# Designing a nanobody against the AlpA regulator

The surface this nanobody covered was mostly helical, mixing hydrophobic and charged side chains, with loops contributing as well, including one near the N-terminus. It belongs to the putative DNA-binding transcriptional regulator AlpA from Hyphomicrobiales, and the sequence used may be just one domain of that protein.

Target: MNYHPELPASGFVTPQWVKRRYSISNSTMYSWLAQDYLPKTYRVGPRAVRFRVEDIREFEAKLLSAGKEG

Starting nanobody (VHH): QVQLQESGGGLVQAGDSLRLSCTTSGSTSSIFIMGWFRQAPGEEREFGASISWDGSTYYADSVKGRFTISRDNAKNTVYLQMNSLKAEDTAVYYCAAILRPSGYGKFGPPYWGQGTQVTVSS

Predicted structure:
């Protein structure tokens, strides 16, 4: 059984989705956000934020580009 | 931790098709995303296409519509199907893989294959 959720074709994903996809803790996810490593979030309610799917897709595509000097 | 081996390069004529393969070994269950880059003489290595473990694909504008990335998990192999080849597609093609993060770290640098030469004559 795969514990890592698939990237939807469009829309938004939750912080829980991000944590599951990359197998990271809440503190790690917010550390990545503070370092501008993850894409910015969008507020959709008083205590609700989301990530745009398009931004996640670009982040993942850039994982290879950012490491091209390996 | 992982090793990548490209194959399928060669000399072809403009308009031809060619399929590259990248076979992985080692800790392959940790692979998060794989992709293809190319480097023409005197140029920087250029991103071409990538495919994540869940099948999501991404293409550079320069190859979109002509190149298709796919994978066969049973064979630990990722393919790049290149159609309608042009002289400007001449390059060394490199396979790359990024492993899923472990512990508290970010994604690490990619693992690279040795490259396979593709030469497109007019």
């Amino acid at each position: 059984m795969n514990y890592h959720p698939e990237l939807p074709a469009s829309g938004f994903v939750t912080p829980q989705w991000v944590k599951r996809r990359y197998s990271i803790s809440n503190s790690t996810m917010y550390s990545w956000l503070a370092q501008d490593y993850l894409p910015k979030t969008y507020r959709v309610g008083p205590r609700a934020v989301r990530f745009r799917v398009e931004d996640i897709r670009e982040f993942e595509a850039k994982l290879l580009s950012a490491g091209k000097e390996g | 931790q992982v090793q990548l081996q490209e194959s399928g390069g060669g000399l072809v004529q403009a308009g031809d098709s060619l399929r590259l393969s990248c076979t992985t070994s080692g800790s392959t269950s940790s692979i998060f995303i794989m992709g293809w880059f190319r480097q023409a003489p005197g140029e920087e290595r250029e991103f071409g296409a990538s495919i994540s473990w869940d099948g999501s694909t991404y293409y550079a504008d320069s190859v979109k519509g002509r190149f298709t990335i796919s994978r066969d998990n049973a064979k630990n192999t990722v393919y790049l199907q290149m159609n309608s080849l042009k002289a400007e597609d001449t390059a060394v093609y490199y396979c790359a893989a990024i492993l899923r993060p472990s512990g508290y770290g970010k994604f690490g640098p990619p693992y690279w294959g040795q490259g396979t030469q593709v030469t497109v004559s007019s």

All structures and binding outcomes here were computed with a model, and none was measured. Residues are numbered sequentially along each chain, not by an antibody scheme. Every change was made to the nanobody and compared with the incumbent, the best design up to that point.

## 1. P110N

Pro110 in CDR3 rested against the target's Leu64 and Gly67. With asparagine there, the design ranked far worse, and the model could not place it reliably. Proline offers a nonpolar ring and restrains the backbone, so a flexible, polar replacement may have cost both packing and loop shape.

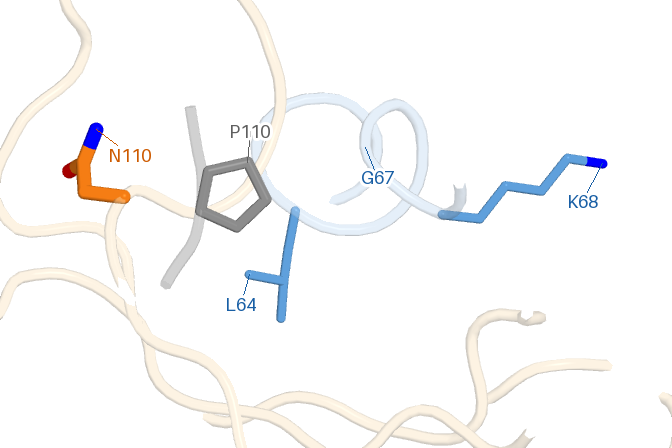
P110N near target Leu64, Gly67 and Lys68, with the old side chain gray, the new one orange and target residues blue. Dashes in these pictures mark polar contacts in a single prediction; only those that persist from model to model count as bonds in the text.

## 2. Y104H

Tyr104, also in CDR3, only grazed the target's Thr28 and Trp32. The change to histidine was predicted to be neutral. The smaller ring stayed just as marginal, suggesting that the tyrosine had contributed little.

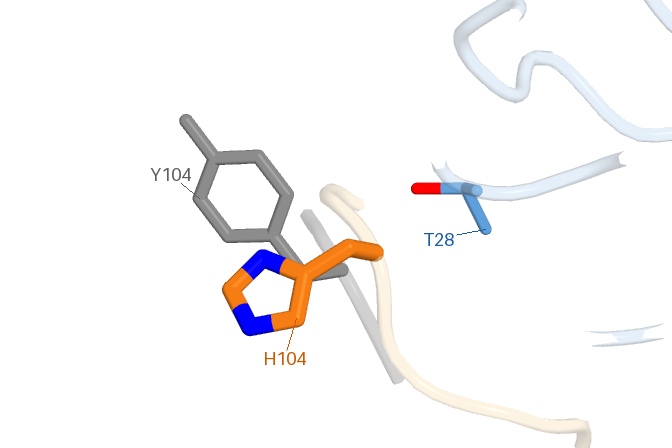
Y104H beside target Thr28.

## 3. G105S

Neighboring Gly105 made only slight contact with the target's Trp32. Serine was predicted to be tolerated, with no real gain. It brushed the same tryptophan, so the loop apparently had room for a small side chain but little use for one.

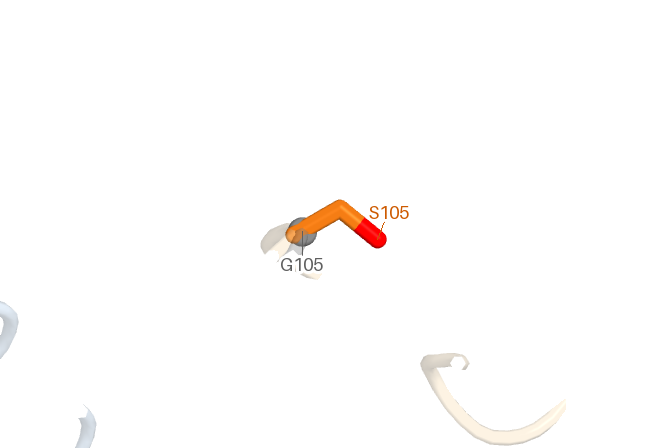
G105S, with no target residue close enough to be drawn.

## 4. K106T

Lys106 in CDR3 lay against the target's Trp32 and Tyr37 and hydrogen-bonded to its Gln35. The predicted effect of threonine was negative. Both aromatic contacts survived, but the hydrogen bond disappeared, as did a contact between the binder's Tyr58 and the target's Arg57. Lysine can run its hydrocarbon stem along aromatic rings and still reach a polar partner, and threonine was probably too short to do both.

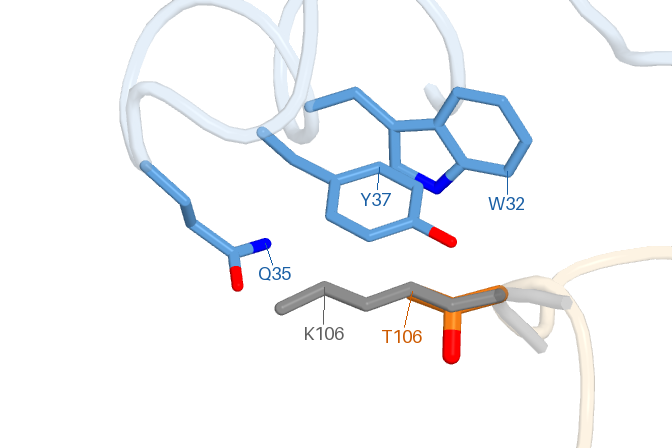
K106T with target Trp32, Gln35 and Tyr37.

## 5. Y104T

This change replaced Tyr104, at the fringe of the target's Thr28 and Trp32, with a small nonaromatic residue. The design ranked about level with the incumbent. Threonine skimmed the same residues, while the binder's Trp53 lost touch with the target's Pro5. Together with the histidine result, this suggested that position 104 did not need a ring.

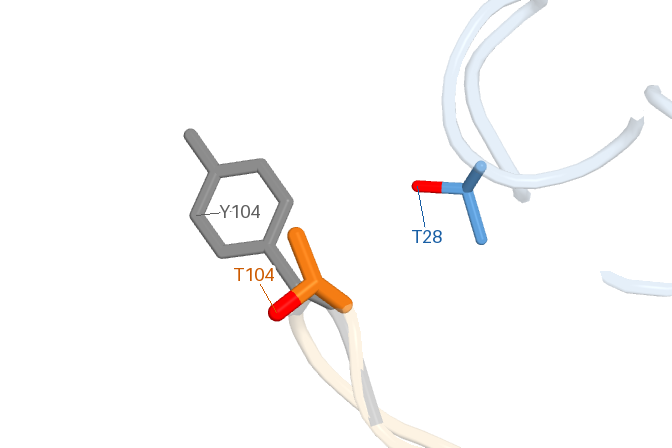
Y104T beside target Thr28.

## 6. F107A

Phe107 in CDR3 nestled among the target's Tyr22, Phe59 and Leu63, and its backbone hydrogen-bonded to target Tyr37. Cutting it back to alanine was predicted to be deleterious.

The backbone bond and the Leu63 contact remained, but Tyr22 and Phe59 were left behind. Elsewhere, the binder's Ile33 reached the target's Glu60, and binder Phe37 and Arg45 engaged target Lys68. These gains evidently did not make up for taking a ring out of a hydrophobic cluster.

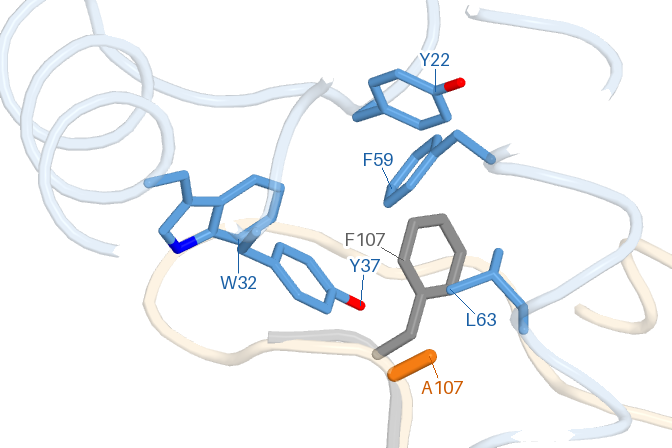
F107A among target Tyr22, Trp32, Tyr37, Phe59 and Leu63.

## 7. G35L

Gly35, at the end of CDR1, was in marginal contact with the target's Leu64. Leucine made the nanobody far less likely to bind, by the model, and no trustworthy pose emerged. The added bulk may have crowded the space that Leu64 occupied, or disturbed the nanobody's own packing.

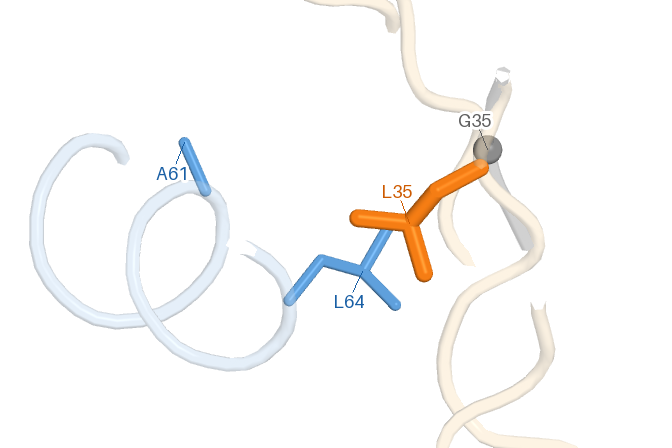
G35L laid onto the earlier design's pose, with target Ala61 and Leu64.

## 8. A96F

Ala96, at the base of CDR3, also lay just within reach of the target's Leu64. The phenylalanine design ranked worse. Its placement was uncertain, so there were no new contacts to interpret, but crowding was again plausible. A faint contact need not mean there is a cavity to fill.

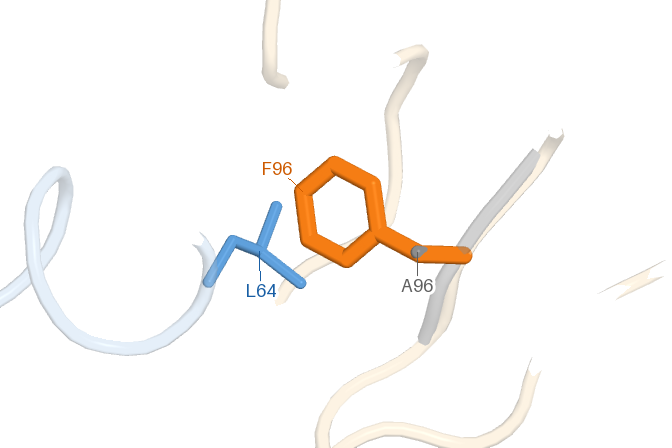
A96F laid onto the earlier design's pose, with target Leu64.

## 9. W53I

Trp53 in CDR2 covered Asn2, His4 and Pro5 near the target's N-terminus. Isoleucine was predicted to be neutral. It kept only the His4 contact, and the binder's Tyr58 slipped off the target's Ala61. The tryptophan's broad coverage of this loop thus seemed to be worth little.

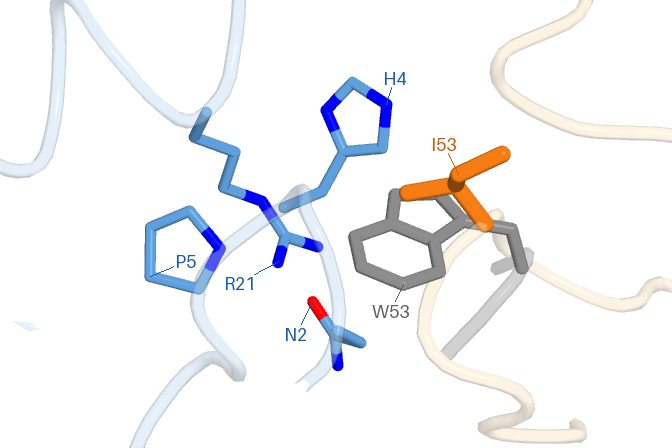
W53I with target Asn2, His4, Pro5 and Arg21.

## 10. F32L

The binder's Phe32, in CDR1, touched the target's Arg21, Tyr22, Glu60 and Leu63. Leucine was predicted to be beneficial, and this design became the incumbent.

Leu32 kept only Tyr22 and Glu60, and binder Trp53 lost target Pro5. However, the binder's Ile33 gained the target's Glu60, binder Ser56 hydrogen-bonded to target Arg57, and binder Tyr58 met target Glu58. A smaller hydrophobic residue may have let CDR1 and CDR2 settle more closely against the helix carrying those residues.

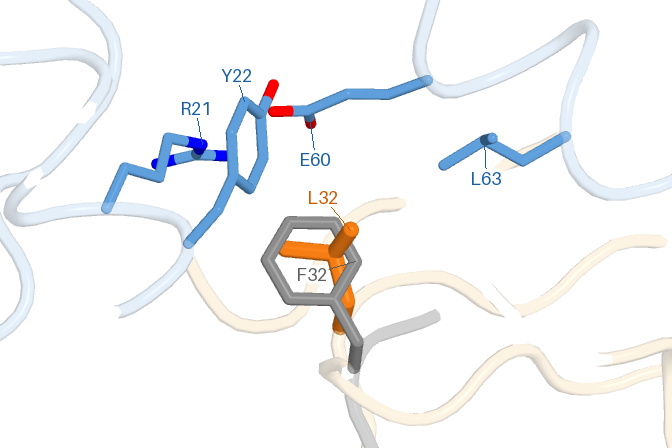
F32L with target Arg21, Tyr22, Glu60 and Leu63.

## 11. S50V

In the new incumbent, Ser50 of CDR2 lightly touched the target's Ala61 and Leu64. With valine, the design was less likely to bind, by the model.

Val50 did press against Leu64, and the binder's Ser52 gained a hydrogen bond to the target's Arg21. But the recently acquired contacts from binder Ser56 to target Arg57 and from binder Tyr58 to target Glu58 vanished. The branched side chain may have nudged CDR2 away from that end of the helix.

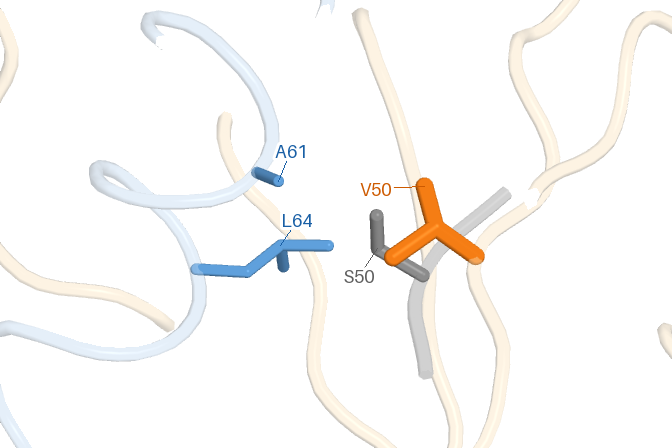
S50V with target Ala61 and Leu64.

## 12. Y58R

The binder's Tyr58, in CDR2, lay across the target's Arg57, Glu58 and Ala61. Arginine was predicted to be damaging.

It retained only Ala61 and formed no salt bridge with Glu58. Binder Pro101 gained target Trp32, but the binder's Leu32, Ser56 and Trp112 lost the target's Glu60, Arg57 and Lys68, respectively. Losing the flat ring probably loosened the fit, and a positive charge near Arg57 may have added to the cost.

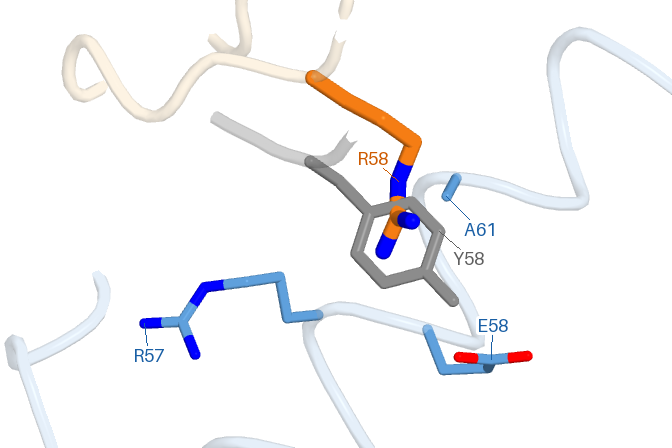
Y58R with target Arg57, Glu58 and Ala61.

## 13. F107V

By now, Phe107 contacted the target's Tyr22, Trp32, Tyr37, Phe59 and Leu63, and it still made its backbone bond to Tyr37. The predicted effect of valine was strongly negative, and the model found no dependable binding pose.

As with alanine, a smaller aliphatic residue apparently could not stand in for the ring. Size alone would not explain why valine cost more. Its branching near the backbone might have strained the loop, though the two changes were made in different incumbents.

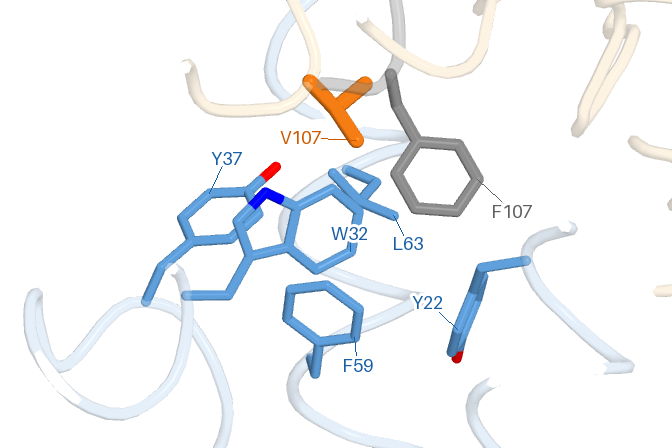
F107V among target Tyr22, Trp32, Tyr37, Phe59 and Leu63.

## 14. Y58T

Here the binder's Tyr58, spanning the target's Arg57, Glu58 and Ala61, became a short, uncharged threonine. The design ranked below the incumbent.

Thr58 made no consistent contact with the target. Binder Pro101 again gained target Trp32, while the binder's Leu32, Phe37 and Ser56 lost the target's Glu60, Ser65 and Arg57, respectively. The resemblance to the arginine result suggested that, in this incumbent, the ring helped hold the nanobody against the helix.

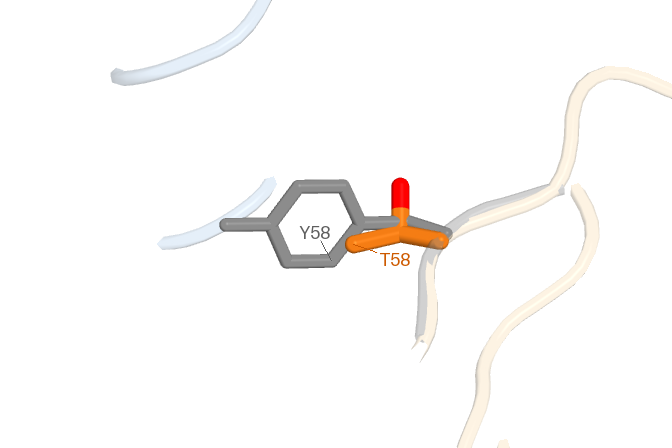
Y58T with the old binder laid onto the new pose and no target residue close enough to be drawn.

## 15. D54S

Asp54 in CDR2 touched the target's Glu6, hydrogen-bonded to the backbone of its Leu7 and formed a salt bridge with its Arg21. Serine was predicted to be highly deleterious.

Ser54 hydrogen-bonded to Glu6 but lost both Leu7 and Arg21. In CDR3, Arg100, Pro101 and Pro110 made new contacts with the target's His4, Trp32 and Ala66, while binder Leu32, Ser56 and Tyr58 lost target Glu60, Arg57 and Glu58. The carboxylate had probably anchored CDR2 by pairing with a positive charge and a backbone group at once, which a neutral hydroxyl could not reproduce.

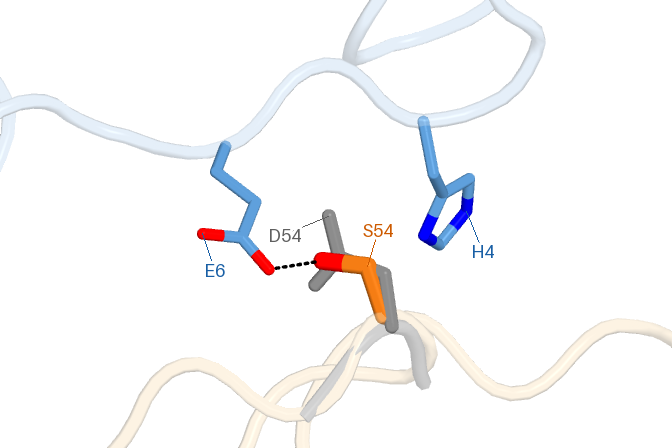
D54S with target His4 and Glu6, the old binder laid onto the new pose.

## 16. I98V

Ile98 in CDR3 sat against the target's Leu63 and Leu64. Valine, one carbon smaller, was predicted to be advantageous and was carried forward with F32L. It touched the same leucines, so the contacts did not explain the gain. One possibility was that the trim eased a tight fit while keeping it hydrophobic.

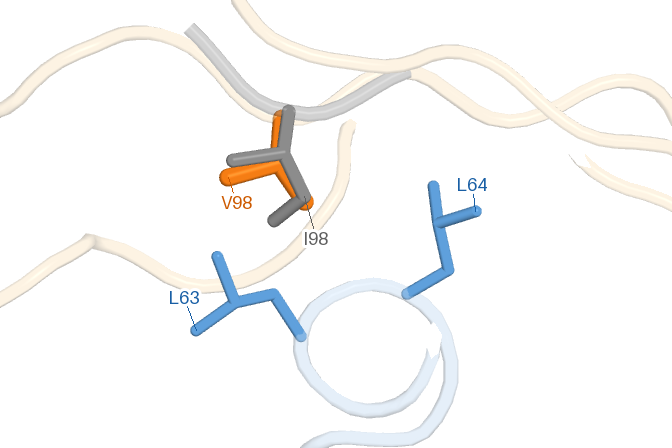
I98V with target Leu63 and Leu64.

## 17. Y58T

This change was repeated in the F32L/I98V incumbent, where the binder's Tyr58 touched the target's Arg57 and Ala61 but no longer its Glu58. This time threonine was predicted to be tolerated, though the incumbent stayed.

Thr58 kept the Ala61 contact, and no losses appeared elsewhere. With valine at position 98, the fit may have depended less on the tyrosine. A change can have different predicted effects in backgrounds that differ by a single carbon.

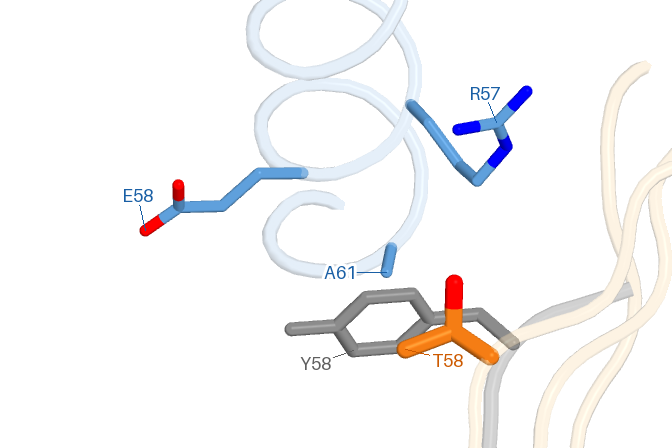
Y58T with target Arg57, Glu58 and Ala61.

## 18. W53F

In this incumbent, Trp53 of CDR2 contacted only the target's His4. With phenylalanine the design ranked better, and the change was kept.

Phe53 held on to His4 and also met the target's Arg21, the salt-bridge partner of binder Asp54. A compact aromatic ring may have fitted against the arginine more readily than tryptophan did. Isoleucine, neutral in the starting design, had not made that contact.

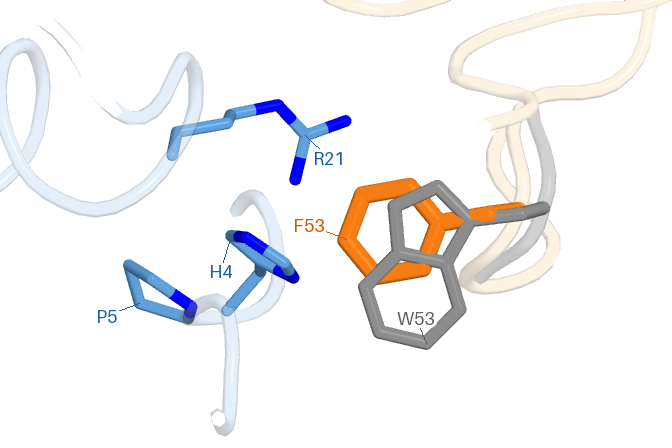
W53F with target His4, Pro5 and Arg21.

## What the predictions favor against this target

The best design overall was F32L/W53F/I98V. It ranked far better than the starting nanobody, and its interface was predicted with confidence.

Final sequence: QVQLQESGGGLVQAGDSLRLSCTTSGSTSSILIMGWFRQAPGEEREFGASISFDGSTYYADSVKGRFTISRDNAKNTVYLQMNSLKAEDTAVYYCAAVLRPSGYGKFGPPYWGQGTQVTVSS

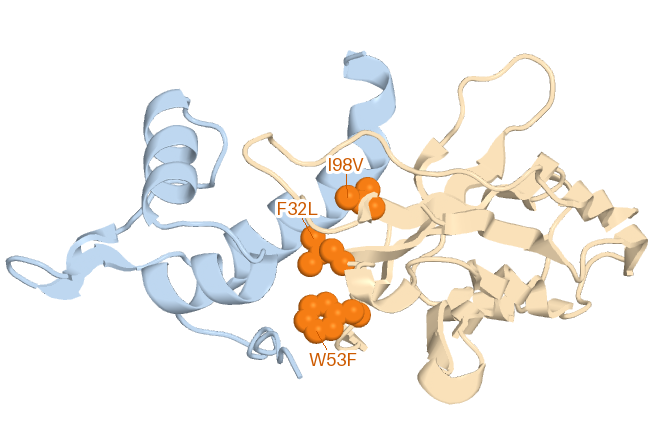
The whole final complex, with the target pale blue, the binder pale orange and side chains that differ from the start as orange spheres.

The predictions favored keeping two anchors. One was an aromatic ring at binder position 107, set among the target's Tyr22, Trp32, Tyr37, Phe59 and Leu63. The other was a carboxylate at position 54, paired with target Arg21 and the Leu7 backbone. They also favored proline at 110, against target Leu64, and a long lysine at 106 that could reach target Gln35.

Each predicted gain came from a slightly smaller side chain that remained hydrophobic: leucine at 32 against target Tyr22 and Glu60, valine at 98 against Leu63 and Leu64, and phenylalanine at 53 against His4 and Arg21. Tyrosine was the safer choice at binder position 58, although its value depended on the background. Positions 104 and 105 tolerated the changes tried.

The model argued against shrinking the anchors and against adding bulk at binder positions 35, 50 and 96, all close to the target's Leu64. New contacts often accompanied a worse ranking, so their value had to be weighed against what the rest of the interface lost.